# Fitting a minibinder to a Ruania acetyltransferase

A histidine near the end of a helix is the landmark of this site on a GNAT acetyltransferase domain-containing protein from Ruania. Its ring can both hydrogen-bond and offer a flat face to neighbouring side chains. Around it lie leucines, valines and several arginines.

The target sequence: MLPVMYGDRRTVHLRAADVVPEPVTLALLRPAVGGSGPASDETARRLLATSTVWVLERDAPVAVVAGGPSEEGWTIRAIAVAQDCRRQGLGRDLIDRLSHLVGGPWLLAETDSDGVGFYRRCGIEVVSLGEKYPGVERFSCRRRV

The starting minibinder, 72 residues long: MSKEVIERNKRILKEFAEKHPEVLEKDPPLKAKIEGLLAMLDFMEDNKPTPEQMEEWLDNYLEVQDVIAKYQ

A model of the two together, with the target as the first chain:
């Protein structure tokens, strides 16, 4: 039996947010901005309005990244994989694709203890920034592009 | 795609072609794909690609990157 999963790169496409219906993009972004309700919706809309946004699409939209140029390269402001699609390498696939489209030298993110595992699974260098508040450790995540 | 990114992606493709002419000689479809990718990058220097053009370019570029990785 040939593994179907090796065809996934050919069946997965990165699409600019402007060709994806806005409600779909916002739904993907919402988990990355946390919480629920109107405040989360407003934050997601602000990200869409102020960021470069791409949607990873297989059968349906499955992941999203929002970010923009920064002094050190390009900074991820939000990234999420749809809950029912996690642990299938889609986050790493999204970051790999993104790396070919953005300026360098670094693709960057900052996260906390809850998010650092995602970046490590994506093969991204993680360095602790220490505790900014008691019990709140922050991490710098970066990949050379 | 910024000028920096266009030049970086051109460099990657050209360096592979220069270092591995035998691979391209044995694989004419790959050679044609690399030539097409480079032609689109030239186009992007003076023109904004449509979203559909960017998607197609990236899909083909990723296929070539998979091949390049085998020779790293």
């Amino acid at each position: 039996m040939l593994p179907v999963m090796y065809g996934d790169r050919r069946t997965v496409h990165l699409r600019a947010a402007d060709v994806v219906p806005e409600p779909v993009t916002l739904a993907l972004l919402r988990p990355a901005v946390g919480g629920s309700g109107p405040a989360s919706d407003e934050t997601a809309r602000r990200l869409l309005a102020t960021s470069t946004v791409w949607v990873l699409e297989r059968d349906a939209p499955v992941a999203v990244v929002a970010g923009g140029p920064s002094e050190e390269g390009w900074t991820i402001r939000a990234i999420a994989v749809a809950q029912d699609c996690r642990r299938q390498g889609l986050g790493r696939d999204l970051i790999d694709r993104l790396s070919h489209l953005v300026g360098g030298p670094w693709l960057l993110a900052e996260t906390d203890s809850d998010g650092v595992g995602f970046y490590r699974r994506c093969g991204i260098e993680v360095v602790s920034l220490g505790e900014k508040y008691p019990g709140v450790e922050r991490f710098s995540c970066r990949r050379r592009v | 795609m910024s000028k920096e990114v266009i030049e970086r992606n051109k460099r990657i493709l050209k360096e592979f072609a220069e270092k591995h002419p035998e691979v391209l000689e044995k694989d004419p479809p790959l050679k044609a794909k690399i030539e097409g990718l480079l032609a689109m990058l030239d186009f992007m220097e003076d023109n904004k690609p449509t979203p559909e053009q960017m998607e197609e370019w990236l899909d083909n570029y990723l296929e070539v990157q998979d091949v390049i990785a085998k020779y790293q």

Every structure and binding effect here is computed, not measured. The binder meets the target mainly through its helices 1 and 4. Each variant is compared with the baseline, the best design so far.

## V5Q

What does glutamine do in place of the binder's Val5, in helix 1?

Result: The variant is predicted to bind much more weakly. Val5 rests against target Leu101 and Val102, and with glutamine no reliable binding mode emerges. A longer, polar side chain probably suits this hydrophobic spot poorly.

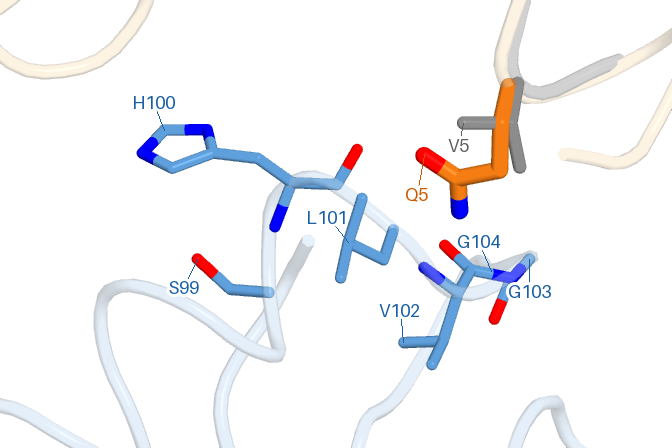
V5Q laid onto the baseline pose, with the old side chain gray, the new one orange and target residues, including Leu101 and Val102, blue. Here and below, any dashes link polar atoms that lie close in one sampled model; the discussion ignores those that don't recur across predictions.

## L58V/E63D

What follows from shortening binder Leu58 and Glu63, both in helix 4?

Result: Predicted binding is weaker. Val58 keeps leucine's contacts with target Leu14 and Leu101 and adds target Trp54. Asp63 loses the salt bridge to target Arg10, and binder Asp66 loses its bridge to target Arg9. Shorter reach may matter, but neither substitution is isolated.

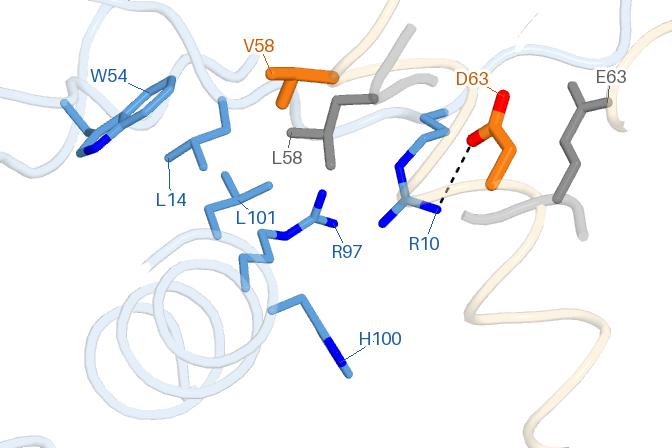
L58V/E63D near target Arg10, Leu14, Trp54 and Leu101.

## R8L/M54N

How does the binder fare with leucine at 8 and asparagine at 54?

Result: It is expected to bind far more weakly. Arg8 hydrogen-bonds to the backbone of target Ser99 and Val102, which leucine's side chain cannot do, while Met54 only grazes target Leu101. The variant cannot be placed reliably, and losing arginine seems the likelier cause.

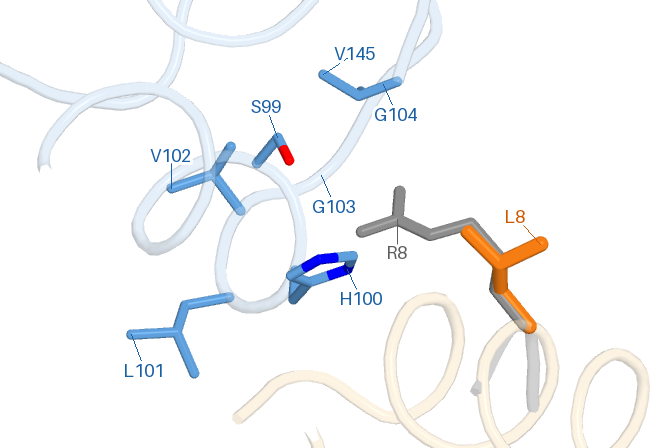
R8L on the baseline pose, beside target Ser99, Val102 and Val145.

## V5F/E55D

What if binder Val5 grows to phenylalanine while Glu55 shrinks to aspartate?

Result: Modelled binding is much weaker, with no dependable complex. Phenylalanine may crowd target Leu101 and Val102, and aspartate may be too short to keep Glu55's salt bridge to target Arg15.

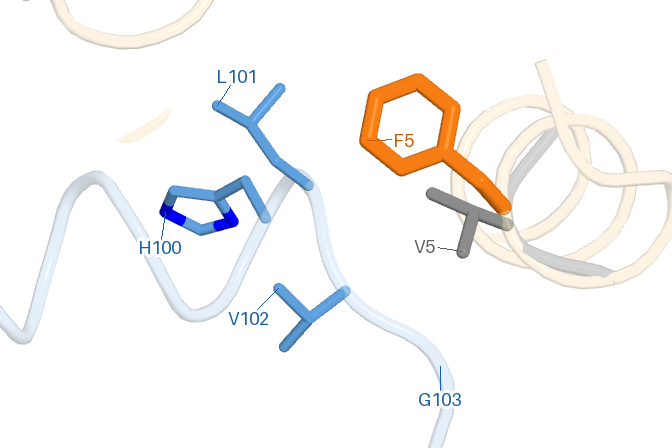
V5F on the baseline pose, beside target Leu101 and Val102.

## E63K/D66R

What happens when two acids in binder helix 4 become basic?

Result: The variant is computed to bind far more weakly. Glu63 and Asp66 pair with target Arg10 and Arg9, respectively. Reversing both charges presumably turns attraction into repulsion, and no clear binding mode remains.

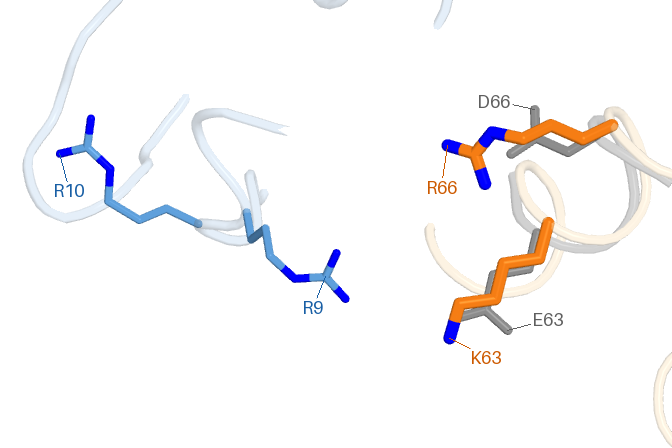
E63K/D66R with target Arg9 and Arg10.

## D59P

How does proline do in place of binder Asp59?

Result: Predicted binding weakens sharply, leaving the binder's position uncertain. Proline cannot make Asp59's hydrogen bond to target His13 and, lacking a backbone NH, probably distorts helix 4.

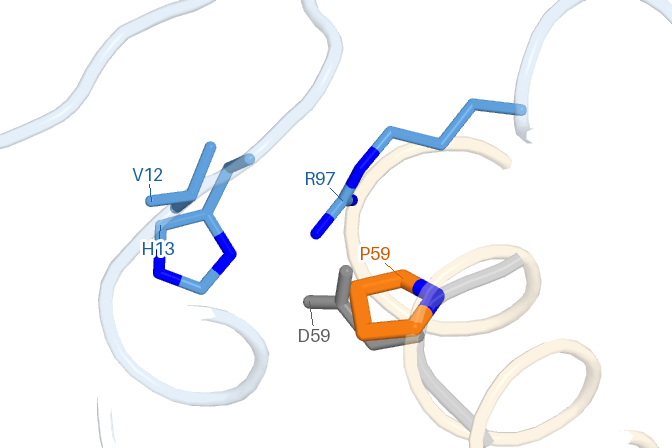
D59P on the baseline pose, near target His13 and Arg97.

## M1I

What does isoleucine do at the binder's first position?

Result: This variant is predicted to bind more weakly. Met1 brushes target His100 and Leu101, and Ile1 brushes only Leu101. Elsewhere, binder Arg8 and Glu63 lose their packing against target Val145 and Arg10, respectively. The small local change does not readily explain this.

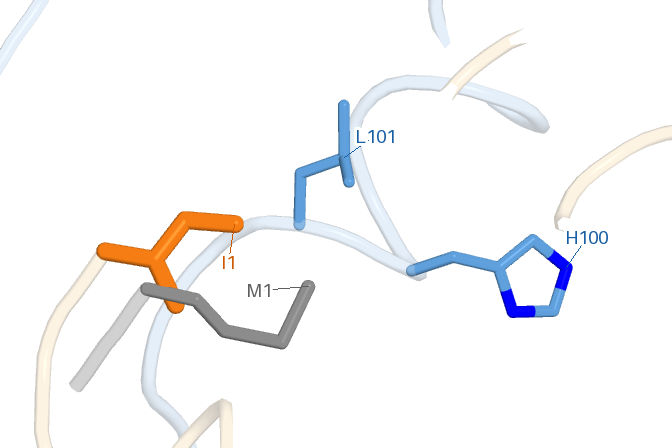
M1I beside target His100 and Leu101.

## R8I

What if binder Arg8 alone changes, to isoleucine?

Result: Binding is expected to be much weaker, and no trustworthy complex emerges. Arginine donates hydrogen bonds to the target backbone at Ser99 and Val102 and leans on target Val145. Isoleucine lacks both the donors and the reach, which likely explains the loss.

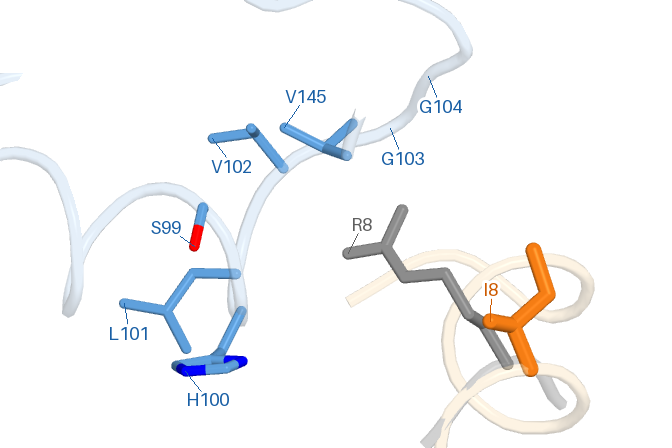
R8I on the baseline pose, near target Ser99, Val102 and Val145.

## E55W/W57I

How does binder helix 4 respond to tryptophan at 55 and isoleucine at 57?

Result: The variant is modelled to bind far more weakly, without a settled position. Trp55 cannot replace the salt bridge to target Arg15. Trp57 only skims target Leu101, though it might support the binder's own fold. Either substitution could be responsible.

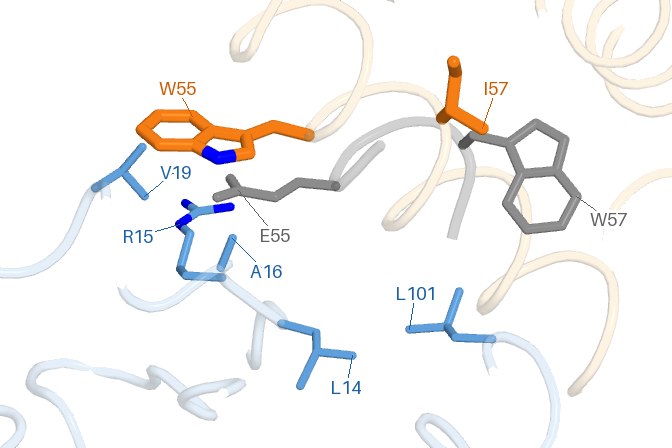
E55W/W57I with target Arg15, Val19 and Leu101.

## N9P

What comes of replacing binder Asn9 with proline?

Result: Computed binding is much weaker. Asn9 hydrogen-bonds to the backbone of target His100. Proline removes that donor and may bend helix 1, which would explain why no reliable complex appears.

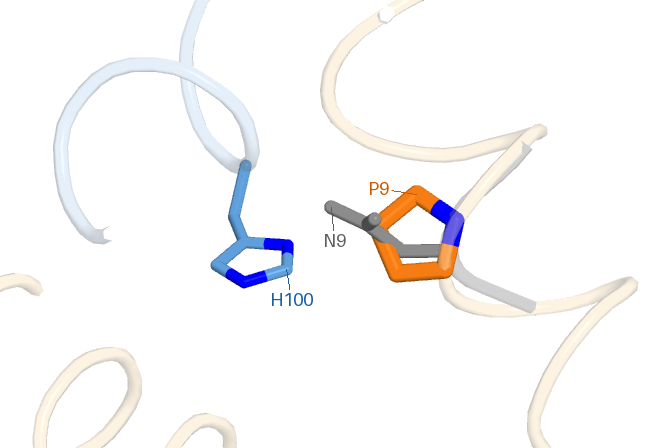
N9P on the baseline pose, beside target His100.

## P51Y/Y61V

What if binder helix 4 gains a tyrosine at 51 and trades one for valine at 61?

Result: The variant is predicted to bind more tightly and becomes the baseline. Tyr51 keeps proline's contact with target Val19 and adds a hydrogen bond to target Asp18. Val61, like the tyrosine before it, lies against target His100.

That histidine gains a hydrogen bond from binder Asn9 and a contact with binder Trp57, perhaps because valine leaves more room. Binder Leu58 now meets target Arg97, while binder Asp59 loses its bond to target His13. Neither substitution can be credited alone.

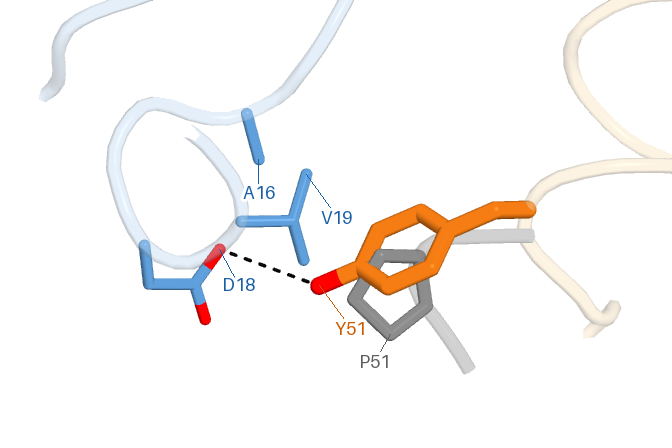
P51Y with target Ala16, Asp18 and Val19.

## D59E

What does lengthening binder Asp59 by one carbon do?

Result: Predicted binding is tighter, so D59E joins P51Y/Y61V in the baseline. Asp59 forms a salt bridge with target Arg97. Glu59 instead lies along target Arg10, pairs with its charge and restores the hydrogen bond to target His13. The extra length apparently lets one acid serve both partners.

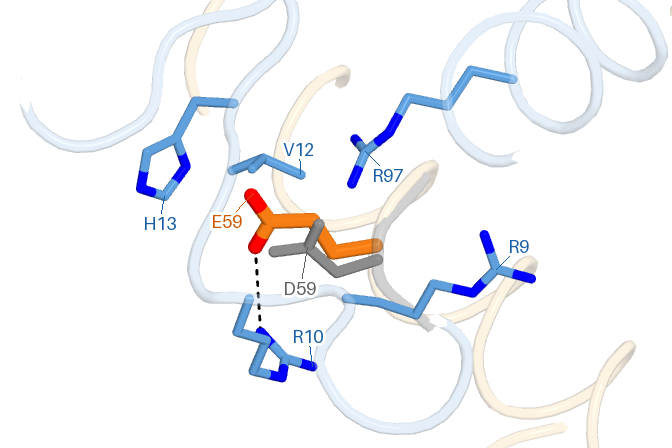
D59E among target Arg10, His13 and Arg97.

## L62D/Q65S

How do aspartate at 62 and serine at 65 affect the binder?

Result: It is expected to bind much more weakly, with no well-defined complex. Leu62 nestles among target Arg9, Asp96 and Arg97, where aspartate would lose nonpolar contact and might repel Asp96. Serine is probably too short to copy Gln65, which touches and hydrogen-bonds to target His100.

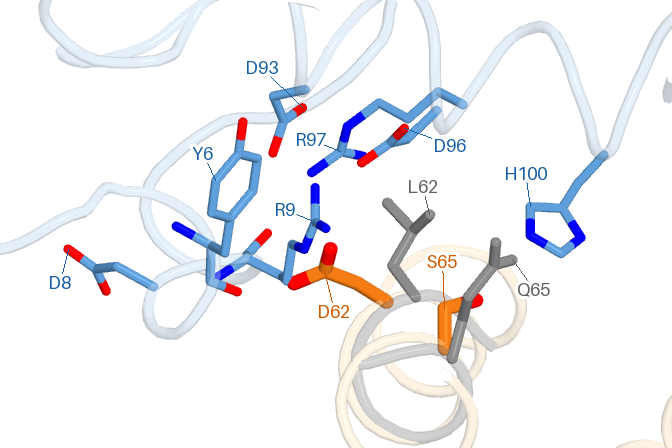
L62D/Q65S on the baseline pose, near target Arg9, Asp96, Arg97 and His100.

## E63Q

What if binder Glu63 keeps its size but loses its charge?

Result: Modelled binding is far weaker. Glu63 rests on target Arg9 and forms a salt bridge with target Arg10, whereas Gln63 merely grazes target Tyr6 and Arg9. Arg10 also loses its bridge to binder Glu56 and its packing with binder Glu59. Although Arg10 no longer sits near the like charge of binder Lys33, that does not compensate. The acid at 63 seems to hold this network together.

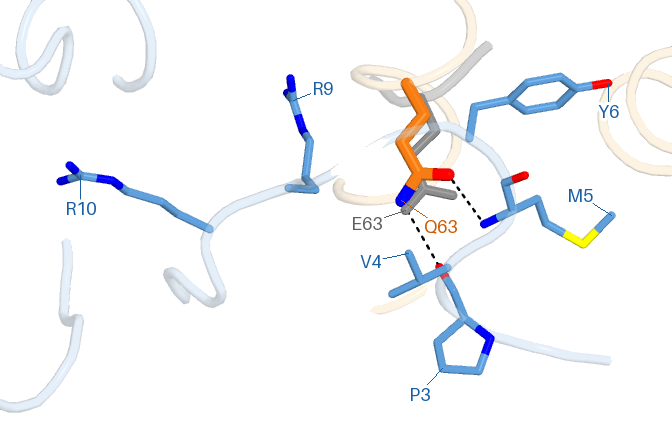
E63Q with target Tyr6, Arg9 and Arg10.

## N9S/Y51Q

What follows from serine at binder position 9 and glutamine at 51?

Result: The variant is computed to bind much more weakly. Ser9 loses asparagine's hydrogen bonds to target His100. Gln51 gives up target Asp18 and Val19 for a hydrogen bond to the backbone of target Leu14. Binder Trp57 and Leu58 slip off target His100 and Leu101, respectively, and new contacts from binder Met1, Leu62 and Glu63 apparently cannot make up the difference.

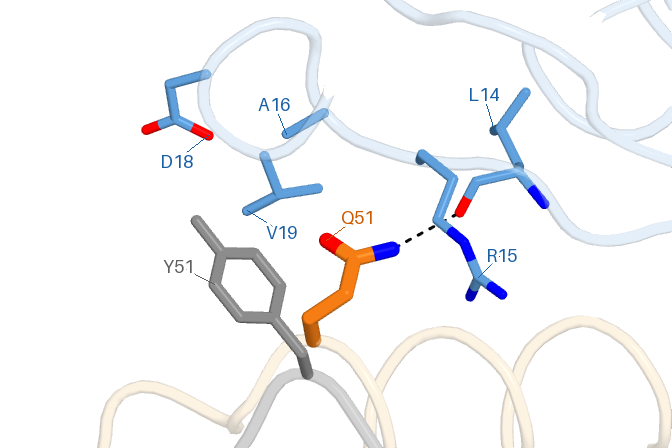
Y51Q near target Leu14, Asp18 and Val19.

## N9V/L58R

How does the binder fare with valine at 9 and arginine at 58?

Result: Predicted binding is far weaker, and the binder has no clear placement. Valine cannot reproduce Asn9's hydrogen bonds to target His100. Leu58 sits among target Leu14, Arg97 and Leu101, so arginine would probably bury a charge beside another positive one.

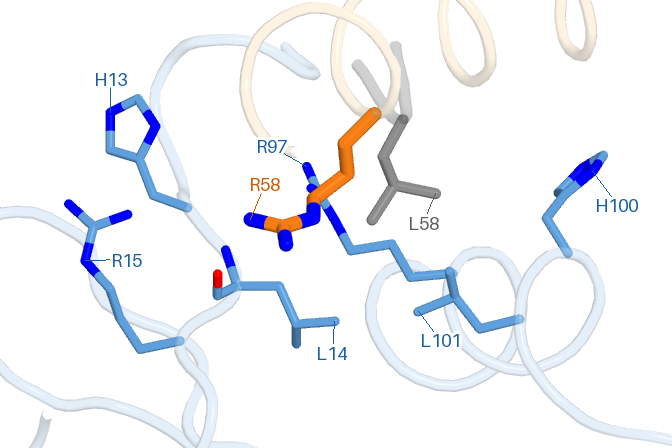
L58R on the baseline pose, among target Leu14, Arg97 and Leu101.

## E56P/Q65G

What do proline at 56 and glycine at 65 do to binder helix 4?

Result: The variant is modelled to bind much more weakly, without a dependable binding mode. The substitutions remove the side chains that pair with target Arg10 and hydrogen-bond to target His100. Both newcomers also tend to destabilize helices, so the fold may suffer too.

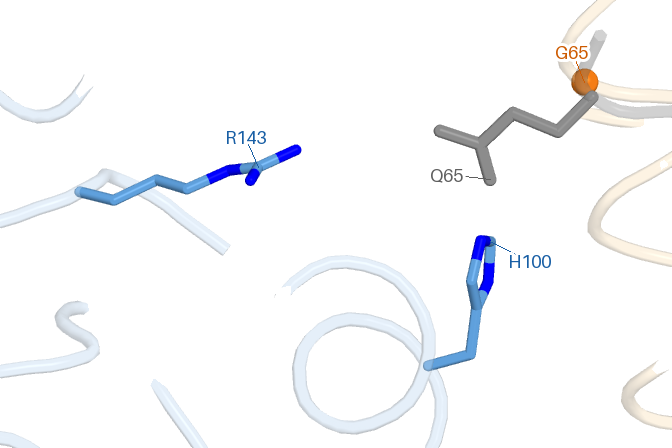
Q65G with target His100 and Arg143.

## V5Y/D66K

What if binder Val5 becomes tyrosine and Asp66 becomes lysine?

Result: Expected binding weakens greatly, and the complex is uncertain. Tyrosine may be too bulky against target Leu101 and Val102. Asp66 touches target Tyr6 and pairs with target Arg9, which lysine would likely repel.

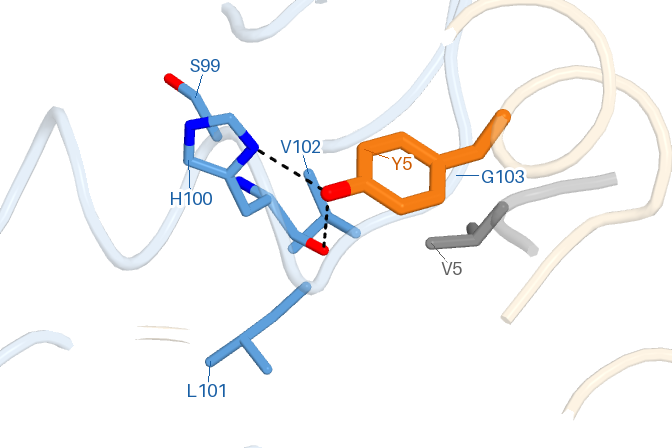
V5Y beside target Leu101 and Val102.

## N9A/E63Q

How does alanine at binder position 9 combine with glutamine at 63?

Result: The variant is predicted to bind far more weakly and cannot be placed reliably. It lacks both the amide that bonds to target His100 and an acid that pairs with target Arg10. E63Q is very costly alone, so alanine's share is unclear.

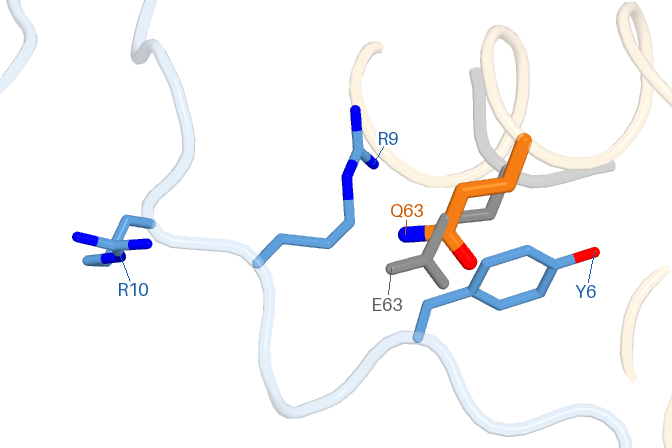
E63Q near target Tyr6, Arg9 and Arg10.

## P51Y/D59E/Y61V and what this target wants

The best design carries P51Y/D59E/Y61V. It is predicted to bind much more tightly than the start, with a confidently modelled interface.

Its sequence: MSKEVIERNKRILKEFAEKHPEVLEKDPPLKAKIEGLLAMLDFMEDNKPTYEQMEEWLENVLEVQDVIAKYQ

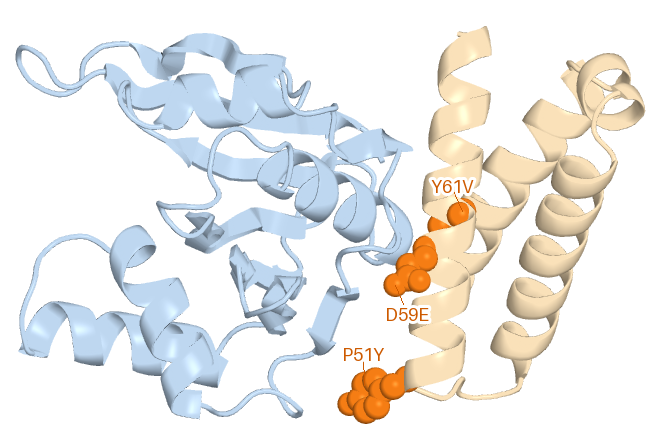
The final complex, with the target pale blue, the binder pale orange and the P51Y/D59E/Y61V side chains as orange spheres.

In binder helix 1, the predictions favor a small hydrophobic Val5 against target Leu101 and Val102, and a long hydrogen-bond donor, Arg8, facing the nearby target backbone. They also favor surrounding target His100, with hydrogen bonds from binder Asn9 and Gln65 and packing from Trp57 and Val61.

Along helix 4, they favor leucines at 58 and 62 flanked by acids: Glu55 for target Arg15, Glu56, Glu59 and Glu63 for target Arg10, and Asp66 for target Arg9. Binder Tyr51 offers a ring and a hydroxyl beside target Val19 and Asp18. The evidence is clearest for Val5, Arg8, Glu59 and Glu63, each tested alone, while most other preferences rest on paired substitutions.

The predictions argue against polar or bulky residues at 5, hydrophobic ones at 8, charges in place of the leucines, neutralized or reversed acids facing the target's arginines, and proline or glycine in the middle of the binding helices.